# Mutating a nanobody against a GCN5 N-acetyltransferase

The starting design is a 116-residue nanobody modelled against a GCN5 N-acetyltransferase from Paenibacillaceae. All structures and binding outcomes here are computed predictions, not measurements.

Target sequence: MNKGIIIQSPKLDLRTTEERDLTFVMEIENDPDNRPFIGQWTAEQHRAALTEEDVLHAIISDKQGEPAGYMIVTGLADANKSVCIKRITLKQKGRGYGTEAMRLIVQWILKHTEAHRIWLDVKVGNHRARRVYEAVGFVHEGILRDCFFNGEQFESLSVMSILRPEYKG

Starting nanobody: EVQLVESGGGLVQAGGSLGLSCSASGLIFSLYDFGWYRQAPGKQREFVARISFSGVTAYADTVKGRFTISRDNAKNTVYLQMNSLKPEDTAVYYCSSDYNAHANYWGQGTLVTVSS

Predicted structure:
């Protein structure tokens, strides 16, 4: 089914999230394997994102149409042409889907928007995710020191970005 | 400790205006997106408005043109100006914050009652 597909590769499709997908989104966001690495939005926060012009909410699906994860991109209407990959969450880890989905979304942003800069942040201790982003071509900008309290301790975030002239894809 | 404290709720006549404030503490305010949600008796909480850390705004269709969200980073405060109020705007209004999908906080809410 090709309706709603915004970009694809031999392994994955990215498609816009629909209301019916929110059950899946909430399930994998709250899965014990994901909760330590991401914040939790409520269903109404996800639903609001589905209709905002500034936001892309997308399902990562395999070629059989089975949902494998989701992504949230913000800043599509940002006056500074600076687009943020706010969230990527996968149902199963270690299948290469994270790297593939990141490459696809960077490609989509650069081809379909005027973005000059694509950026993200990631917990400094999340070494696996940082390696994925480096492999995609994100460059380290710096560290936001102790920028939020997670309920138990302060956490720092590494800020990374790709500029349009740097992308070779 | 992160705290979001709403104020400015109260009773207002239909057609009137009311301004809500959300004071944030315990966070680096300029890094956060903020939003307003509301919950009427017997209904699910619903989105009202959002403002990103960079100032991009979004509104629910039911409030577009009547409500304005804004932020003052120097005062660590988010505002919701509500004009042309209707009885169906009666609800508890909640401030929310989001730090780039890493952390999410909610206030306790402030009651707005719009009388006919």
């Amino acid at each position: 089914m090709n309706k709603g597909i915004i970009i694809q590769s031999p392994k994955l499709d990215l498609r816009t999230t629909e209301e019916r997908d929110l059950t899946f989104v909430m399930e994998i966001e709250n899965d014990p394997d994901n909760r330590p690495f991401i914040g939790q939005w409520t269903a109404e926060q996800h639903r609001a994102a589905l209709t905002e012009e500034d936001v892309l909410h997308a399902i990562i699906s395999d070629k059989q149409g089975e949902p494998a994860g989701y992504m949230i991109v913000t800043g599509l209407a940002d006056a500074n042409k600076s687009v943020c990959i706010k969230r990527i969450t996968l149902k199963q880890k270690g299948r290469g889907y994270g790297t593939e989905a990141m490459r696809l979304i960077v490609q989509w942003i650069l081809k379909h928007t005027e973005a000059h800069r694509i950026w993200l942040d990631v917990k400094v201790g999340n070494h696996r995710a940082r390696r994925v982003y480096e492999a995609v071509g994100f460059v380290h900008e710096g560290i936001l020191r102790d920028c939020f309290f997670n309920g138990e301790q302060f956490e720092s975030l590494s800020v990374m970005s790709i500029l349009r002239p740097e992308y070779k894809g | 400790e992160v705290q979001l404290v709403e104020s400015g709720g109260g009773l207002v006549q239909a057609g009137g205006s009311l301004g809500l404030s959300c004071s944030a503490s315990g966070l680096i305010f300029s890094l956060y997106d903020f939003g307003w949600y509301r919950q009427a008796p017997g209904k699910q909480r619903e989105f009202v408005a959002r403002i990103s850390f960079s100032g991009v705004t979004a509104y629910a269709d039911t409030v577009k043109g009547r409500f304005t969200i804004s932020r003052d980073n120097a005062k660590n405060t988010v505002y919701l100006q509500m004009n042309s109020l209707k009885p169906e705007d009666t609800a508890v209004y909640y401030c929310s914050s989001d730090y780039n999908a890493h952390a999410n906080y909610w206030g306790q809410g402030t009651l707005v009652t719009v009388s006919s």

Numbering is sequential along each chain and follows no antibody scheme. The binder's CDR3 lies across target Lys86, Asp121 and a hydrophobic patch around Phe148 and Leu157. CDR2 faces the target's acidic Glu52, Asp54 and Asp78, while framework residues cover the helix bearing target Glu44, Gln45 and Ala48. Every mutation is made on the parent, the best binder design so far.

## S96Q

Ser96 in CDR3 only grazes target Gln45. With S96Q, the modelled complex seems just as tightly bound, and the parent stays. The longer glutamine still only brushes Gln45, though binder Asn100 gains contact with target Lys86.

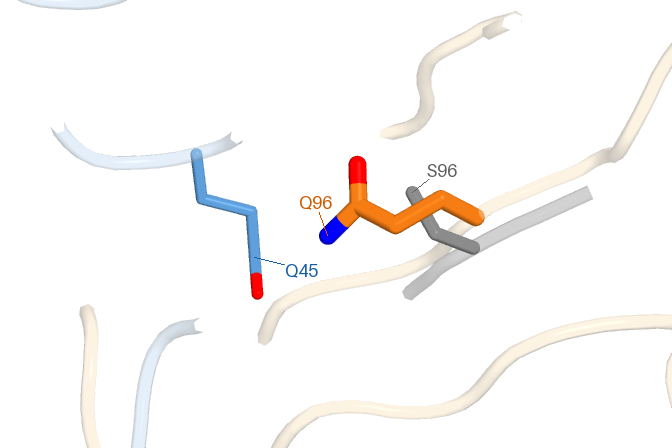
S96Q beside target Gln45, with the old side chain gray, the new one orange and the target's residues blue. Each close-up shows one of several predicted models, with close polar atoms joined by dashes; only those that persist from model to model count as bonds in the text.

## V56H

Val56 in CDR2 rests against target Asp54 and Ala77. One would expect the V56H variant to bind about as tightly as the parent, so it is not kept. Histidine retains only Asp54, and binder Ser54 loses its hydrogen bond to target Asp78, apparently at little cost.

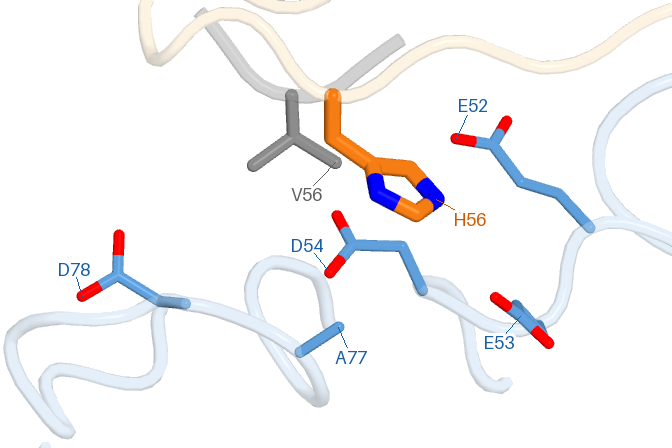
V56H with target Asp54, Ala77 and Asp78.

## Y32T, A103S, N104K and Y105R

Binder Tyr32 skims target Cys147 and Phe148, and Ala103 touches Phe148. Asn104 hydrogen-bonds to target Gln45 and the Gln40 backbone, and Tyr105 to the target's Phe149 backbone. Together, these mutations likely disfavor complex formation strongly. No reliable pose emerges, and the damage cannot be assigned to any one change.

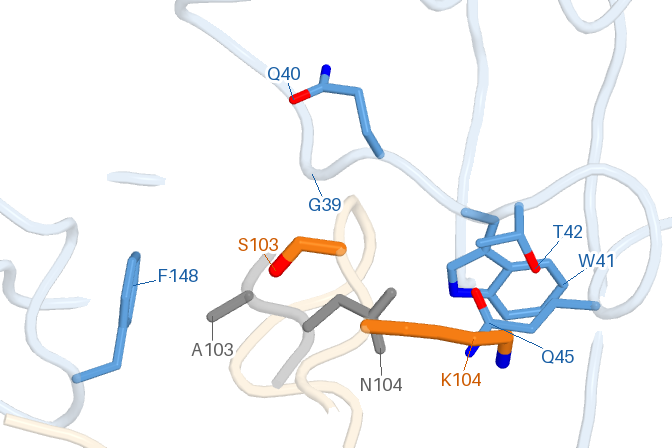
N104K and A103S laid onto the parent's pose, near target Gln40, Gln45 and Phe148.

## V56K

The parent still has Val56 against target Asp54 and Ala77. With V56K on the binder, predicted binding is down. Lysine keeps Asp54, while the Ala77 contact and binder Ser54's hydrogen bond disappear. Histidine loses both without penalty, so the contacts do not explain the drop.

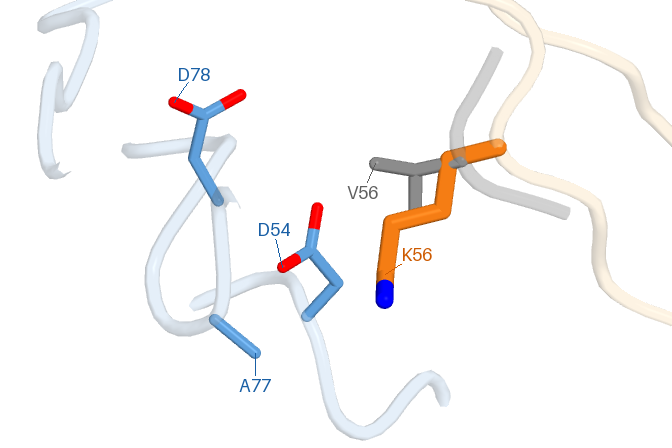
V56K with target Asp54, Ala77 and Asp78.

## Y32D

Tyr32 in CDR1 makes only glancing contact with target Cys147 and Phe148. The prediction for Y32D is greatly impaired binding. The variant cannot be placed with confidence. The ring may support the binder's own loops, or a carboxylate may be unwelcome beside this hydrophobic patch.

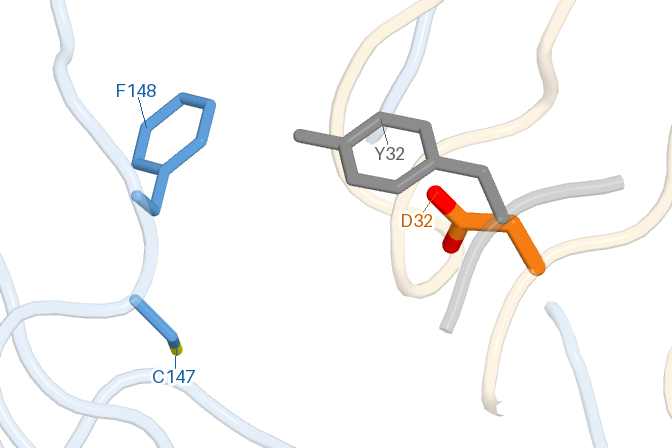
Y32D with target Cys147 and Phe148.

## R50K, F53Y, Y99W and A103V

Binder Arg50 forms a salt bridge with target Glu52, and Phe53 leans on target Trp119. Tyr99 covers target Cys147, Phe148 and Leu157, with Ala103 also against Phe148. With these four mutations, the computed complex seems far more loosely bound. There is no dependable pose to inspect. Three side chains grow at once, so crowding is possible.

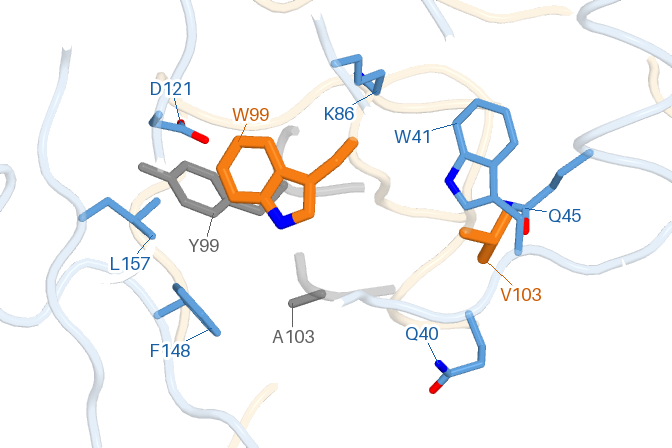
Y99W and A103V laid onto the parent's pose, near target Phe148 and Leu157.

## V56I

Val56, in contact with target Asp54 and Ala77, grows by one carbon. One would expect V56I to bind about as tightly as the parent, which stays. Isoleucine trades Ala77 for target Asp78, while binder Ser54 loses its bond to that aspartate, perhaps an even exchange.

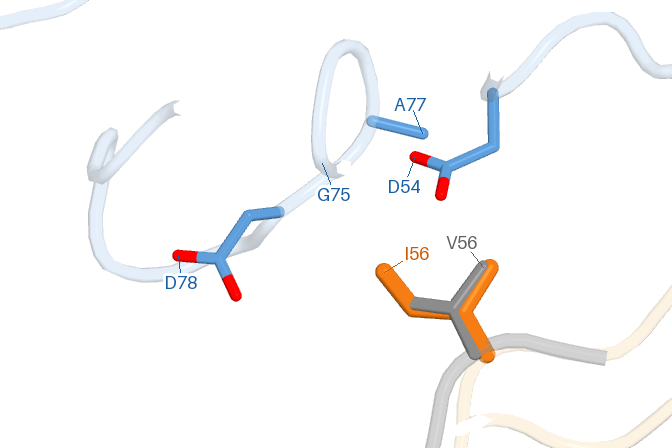
V56I with target Asp54, Ala77 and Asp78.

## S96G

Ser96 scarcely reaches target Gln45. S96G likely disfavors complex formation by a wide margin. No trustworthy pose results. Since glutamine is tolerated here, the hydroxyl seems dispensable, and glycine may instead make the base of CDR3 too flexible.

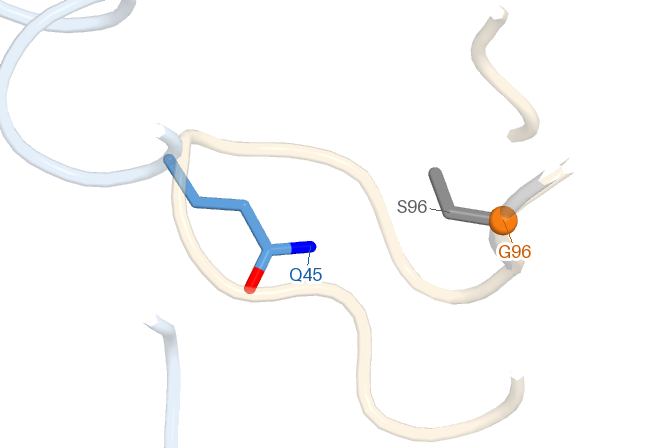
S96G laid onto the parent's pose, beside target Gln45.

## A58S

Ala58 in CDR2 sits against target Glu52. With A58S on the binder, predicted binding is up, and this variant becomes the parent. Serine keeps the contact and adds a hydrogen bond to Glu52, a plausible source of the gain. Elsewhere, binder Asn100 meets target Lys86, and Asn104 loses its bond to target Gln45.

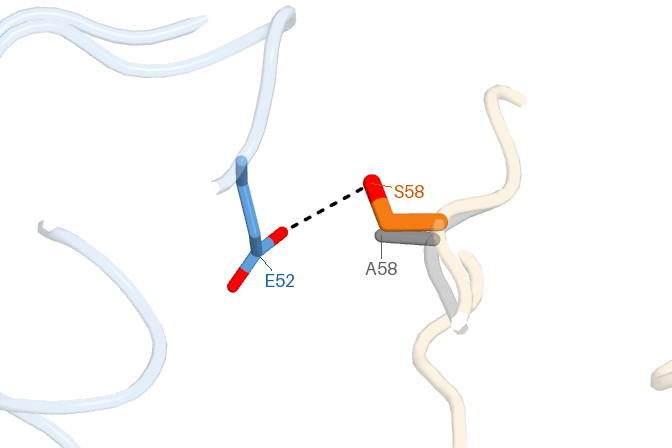
A58S beside target Glu52.

## V56R, S58A, Y99L and H102Y

Val56 touches target Asp54 and Ala77, Ser58 bonds to target Glu52, and Tyr99 covers the hydrophobic patch. His102 hydrogen-bonds to target Asp121 and contacts Phe148 and Leu157. The prediction for this set is improved binding, making it the new parent.

Arg56 forms salt bridges with target Asp54 and Asp78. Tyr102 bonds to the target's Asp121 backbone and extends to Val122 and Lys123 while keeping the patch. Leu99 holds target Phe148 and Leu157, binder Ile28 picks up target Cys147, and Ala58 gives up the serine's hydrogen bond. Charge pairing and the larger ring at 102 may both help, but neither is isolated.

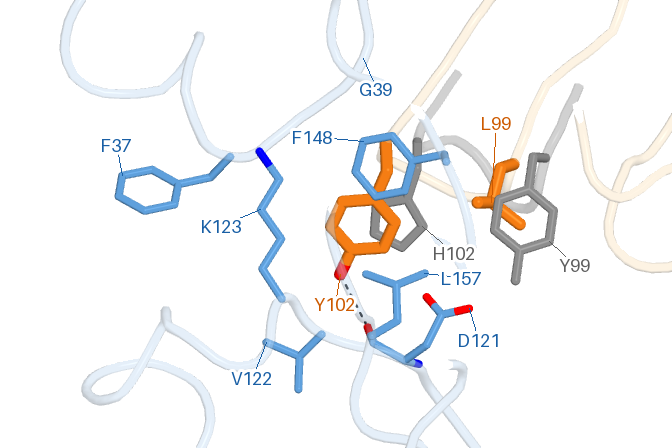
H102Y and Y99L with target Asp121, Lys123, Phe148 and Leu157.

## N100H

Asn100 in CDR3 now hydrogen-bonds to target Lys86 and Asp121, with a backbone hydrogen bond to Arg87. With N100H, the modelled complex seems more loosely bound. Histidine keeps the Asp121 and Arg87 bonds and reaches target Trp119, but loses Lys86 entirely, which may outweigh the new contact.

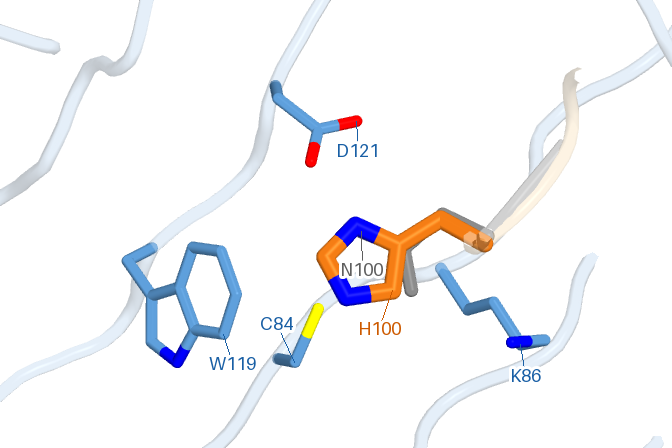
N100H with target Lys86, Trp119 and Asp121.

## N100R

The same Asn100, linking target Lys86 and Asp121, becomes arginine. One would expect N100R to bind more tightly than the parent, and it is carried forward. Arginine lies against both Lys86 and Trp119 of the target and forms a salt bridge with Asp121. Its reach and positive charge probably account for the gain, even as binder Leu99 slips off target Leu157.

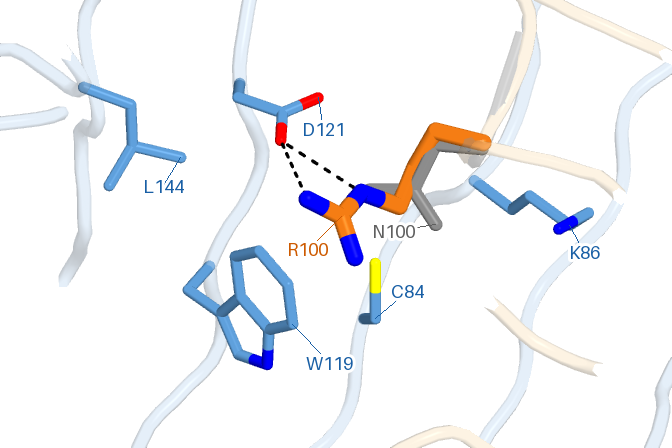
N100R with target Lys86, Trp119 and Asp121.

## Y102I

Tyr102 bonds to the target's Asp121 backbone and touches Lys123, Phe148 and Leu157. Y102I likely disfavors complex formation severely. Isoleucine keeps those last three contacts but loses Asp121, and binder Arg100 loses its hold on target Lys86 and Arg87. Hydrophobic contact alone appears insufficient here.

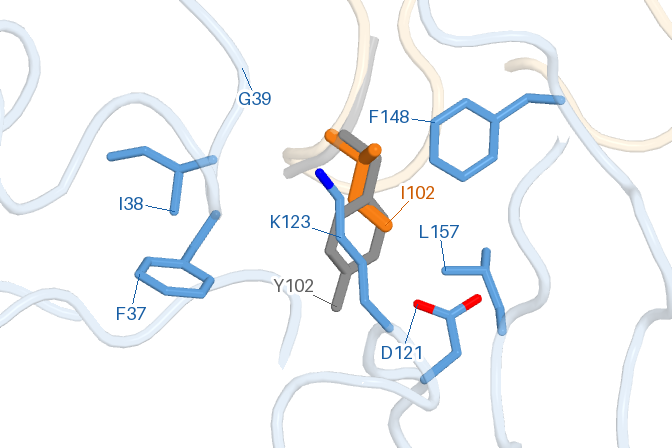
Y102I with target Asp121, Lys123, Phe148 and Leu157.

## R56K, R100N, Y102D and N104D

Arg56 pairs with target Asp54 and Asp78, Arg100 and Tyr102 engage target Asp121, and Asn104 bonds to target Gln40 and, once again, Gln45. With these mutations on the binder, predicted binding is sharply down. The pose is too uncertain to read. Removing a positive charge and adding two negative ones plausibly suits the region around Asp121 poorly.

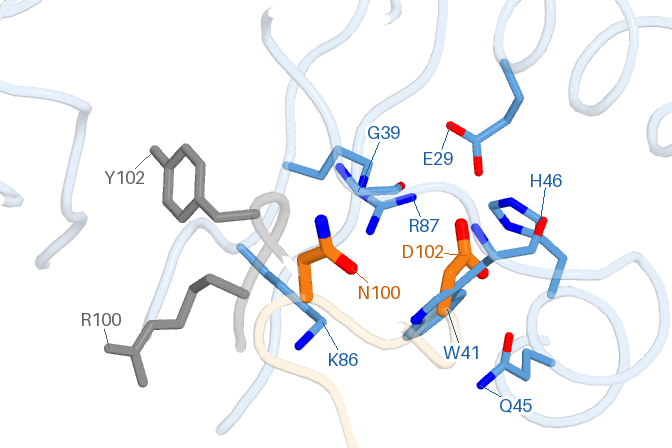
R100N and Y102D laid onto the parent's pose, with target Trp41, Lys86 and Arg87.

## R56I, L99I, R100N and Y102H

Arg56 and Arg100 pair with target aspartates, Leu99 touches target Phe148, and Tyr102 spans target Asp121 and the hydrophobic patch. The prediction for this combination is greatly impaired binding. Ile99 shifts to target Leu157, while Asn100 and His102 both hydrogen-bond to Asp121. The salt bridges from both arginines are gone, a likely contributor, though the four effects cannot be separated.

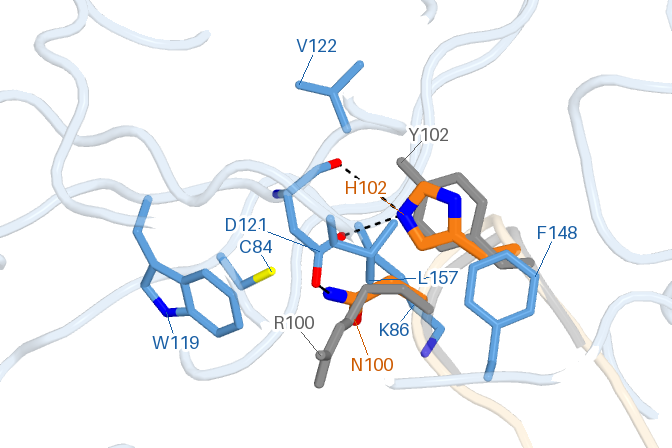
Y102H and R100N with target Lys86, Asp121 and Phe148.

## N104M

Asn104 hydrogen-bonds to target Gln45 and the Gln40 backbone. With N104M, the computed complex seems more loosely bound. Methionine lies along target Gln40, Trp41 and Gln45 but makes neither bond, suggesting that this site prefers a polar partner. Binder Arg45 also loses its salt bridge to target Glu44.

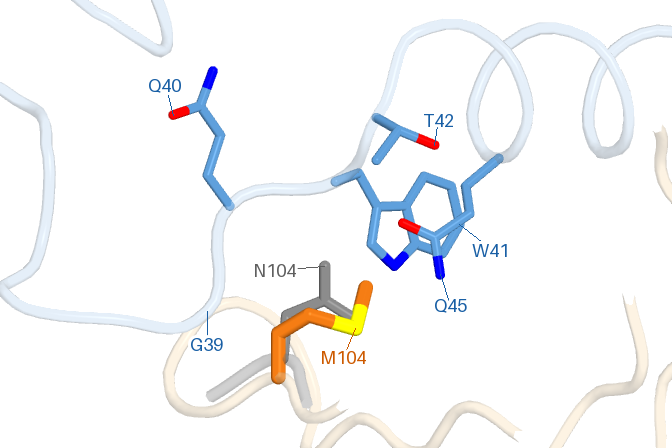
N104M with target Gln40, Trp41 and Gln45.

## Y102L

Tyr102 links the target's Asp121 backbone with Lys123, Phe148 and Leu157. One would expect Y102L to bind far more weakly than the parent. Leucine keeps the latter three and gains a backbone-to-backbone bond with target Gly39. Like isoleucine, it loses Asp121, which points to a need for a ring that can hydrogen-bond.

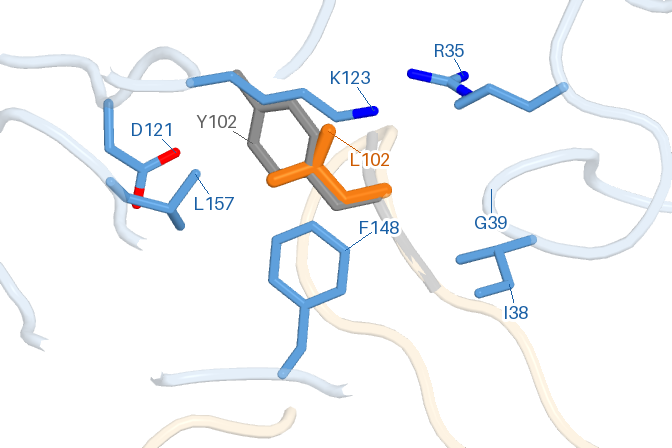
Y102L with target Gly39, Asp121, Phe148 and Leu157.

## The final design and what the target wants

The best design is the N100R variant, which differs from the start by V56R, Y99L, N100R and H102Y and is predicted to bind far better.

Final sequence: EVQLVESGGGLVQAGGSLGLSCSASGLIFSLYDFGWYRQAPGKQREFVARISFSGRTAYADTVKGRFTISRDNAKNTVYLQMNSLKPEDTAVYYCSSDLRAYANYWGQGTLVTVSS

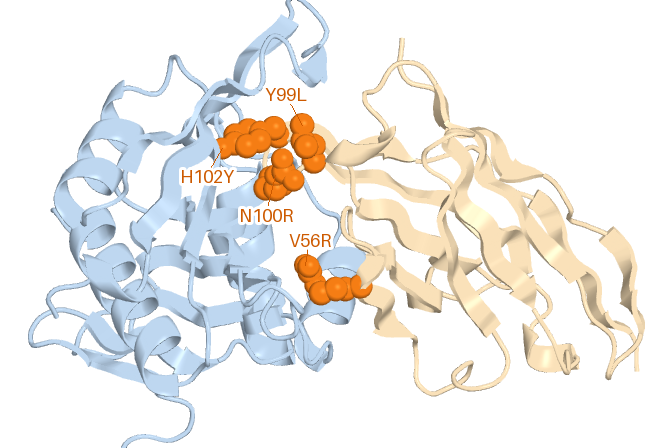
The final complex, with the target pale blue, the binder pale orange and side chains that differ from the start as orange spheres.

The predictions favor arginine facing the target's aspartates. The clearest case is binder position 100, against target Asp121. Arg56, between target Asp54 and Asp78, is supported only as part of a group, and lysine there does worse than valine. At binder position 102 they favor tyrosine, which joins a hydrogen bond to hydrophobic contact, and at 104 a hydrogen-bonding side chain such as asparagine. Serine at 58 helps on its own, though the best design lacks it.

Around these positions, binder Asp33 and Asp98 pair with target Lys86, Phe53 and Leu99 cover target Trp119 and Phe148, and framework aromatics rest on the target helix. The predictions argue against aliphatic replacements at binder position 102, histidine at 100 and methionine at 104. They also disfavor aspartate at 32 and glycine at 96, two positions that hardly touch the target yet are not free to change at will.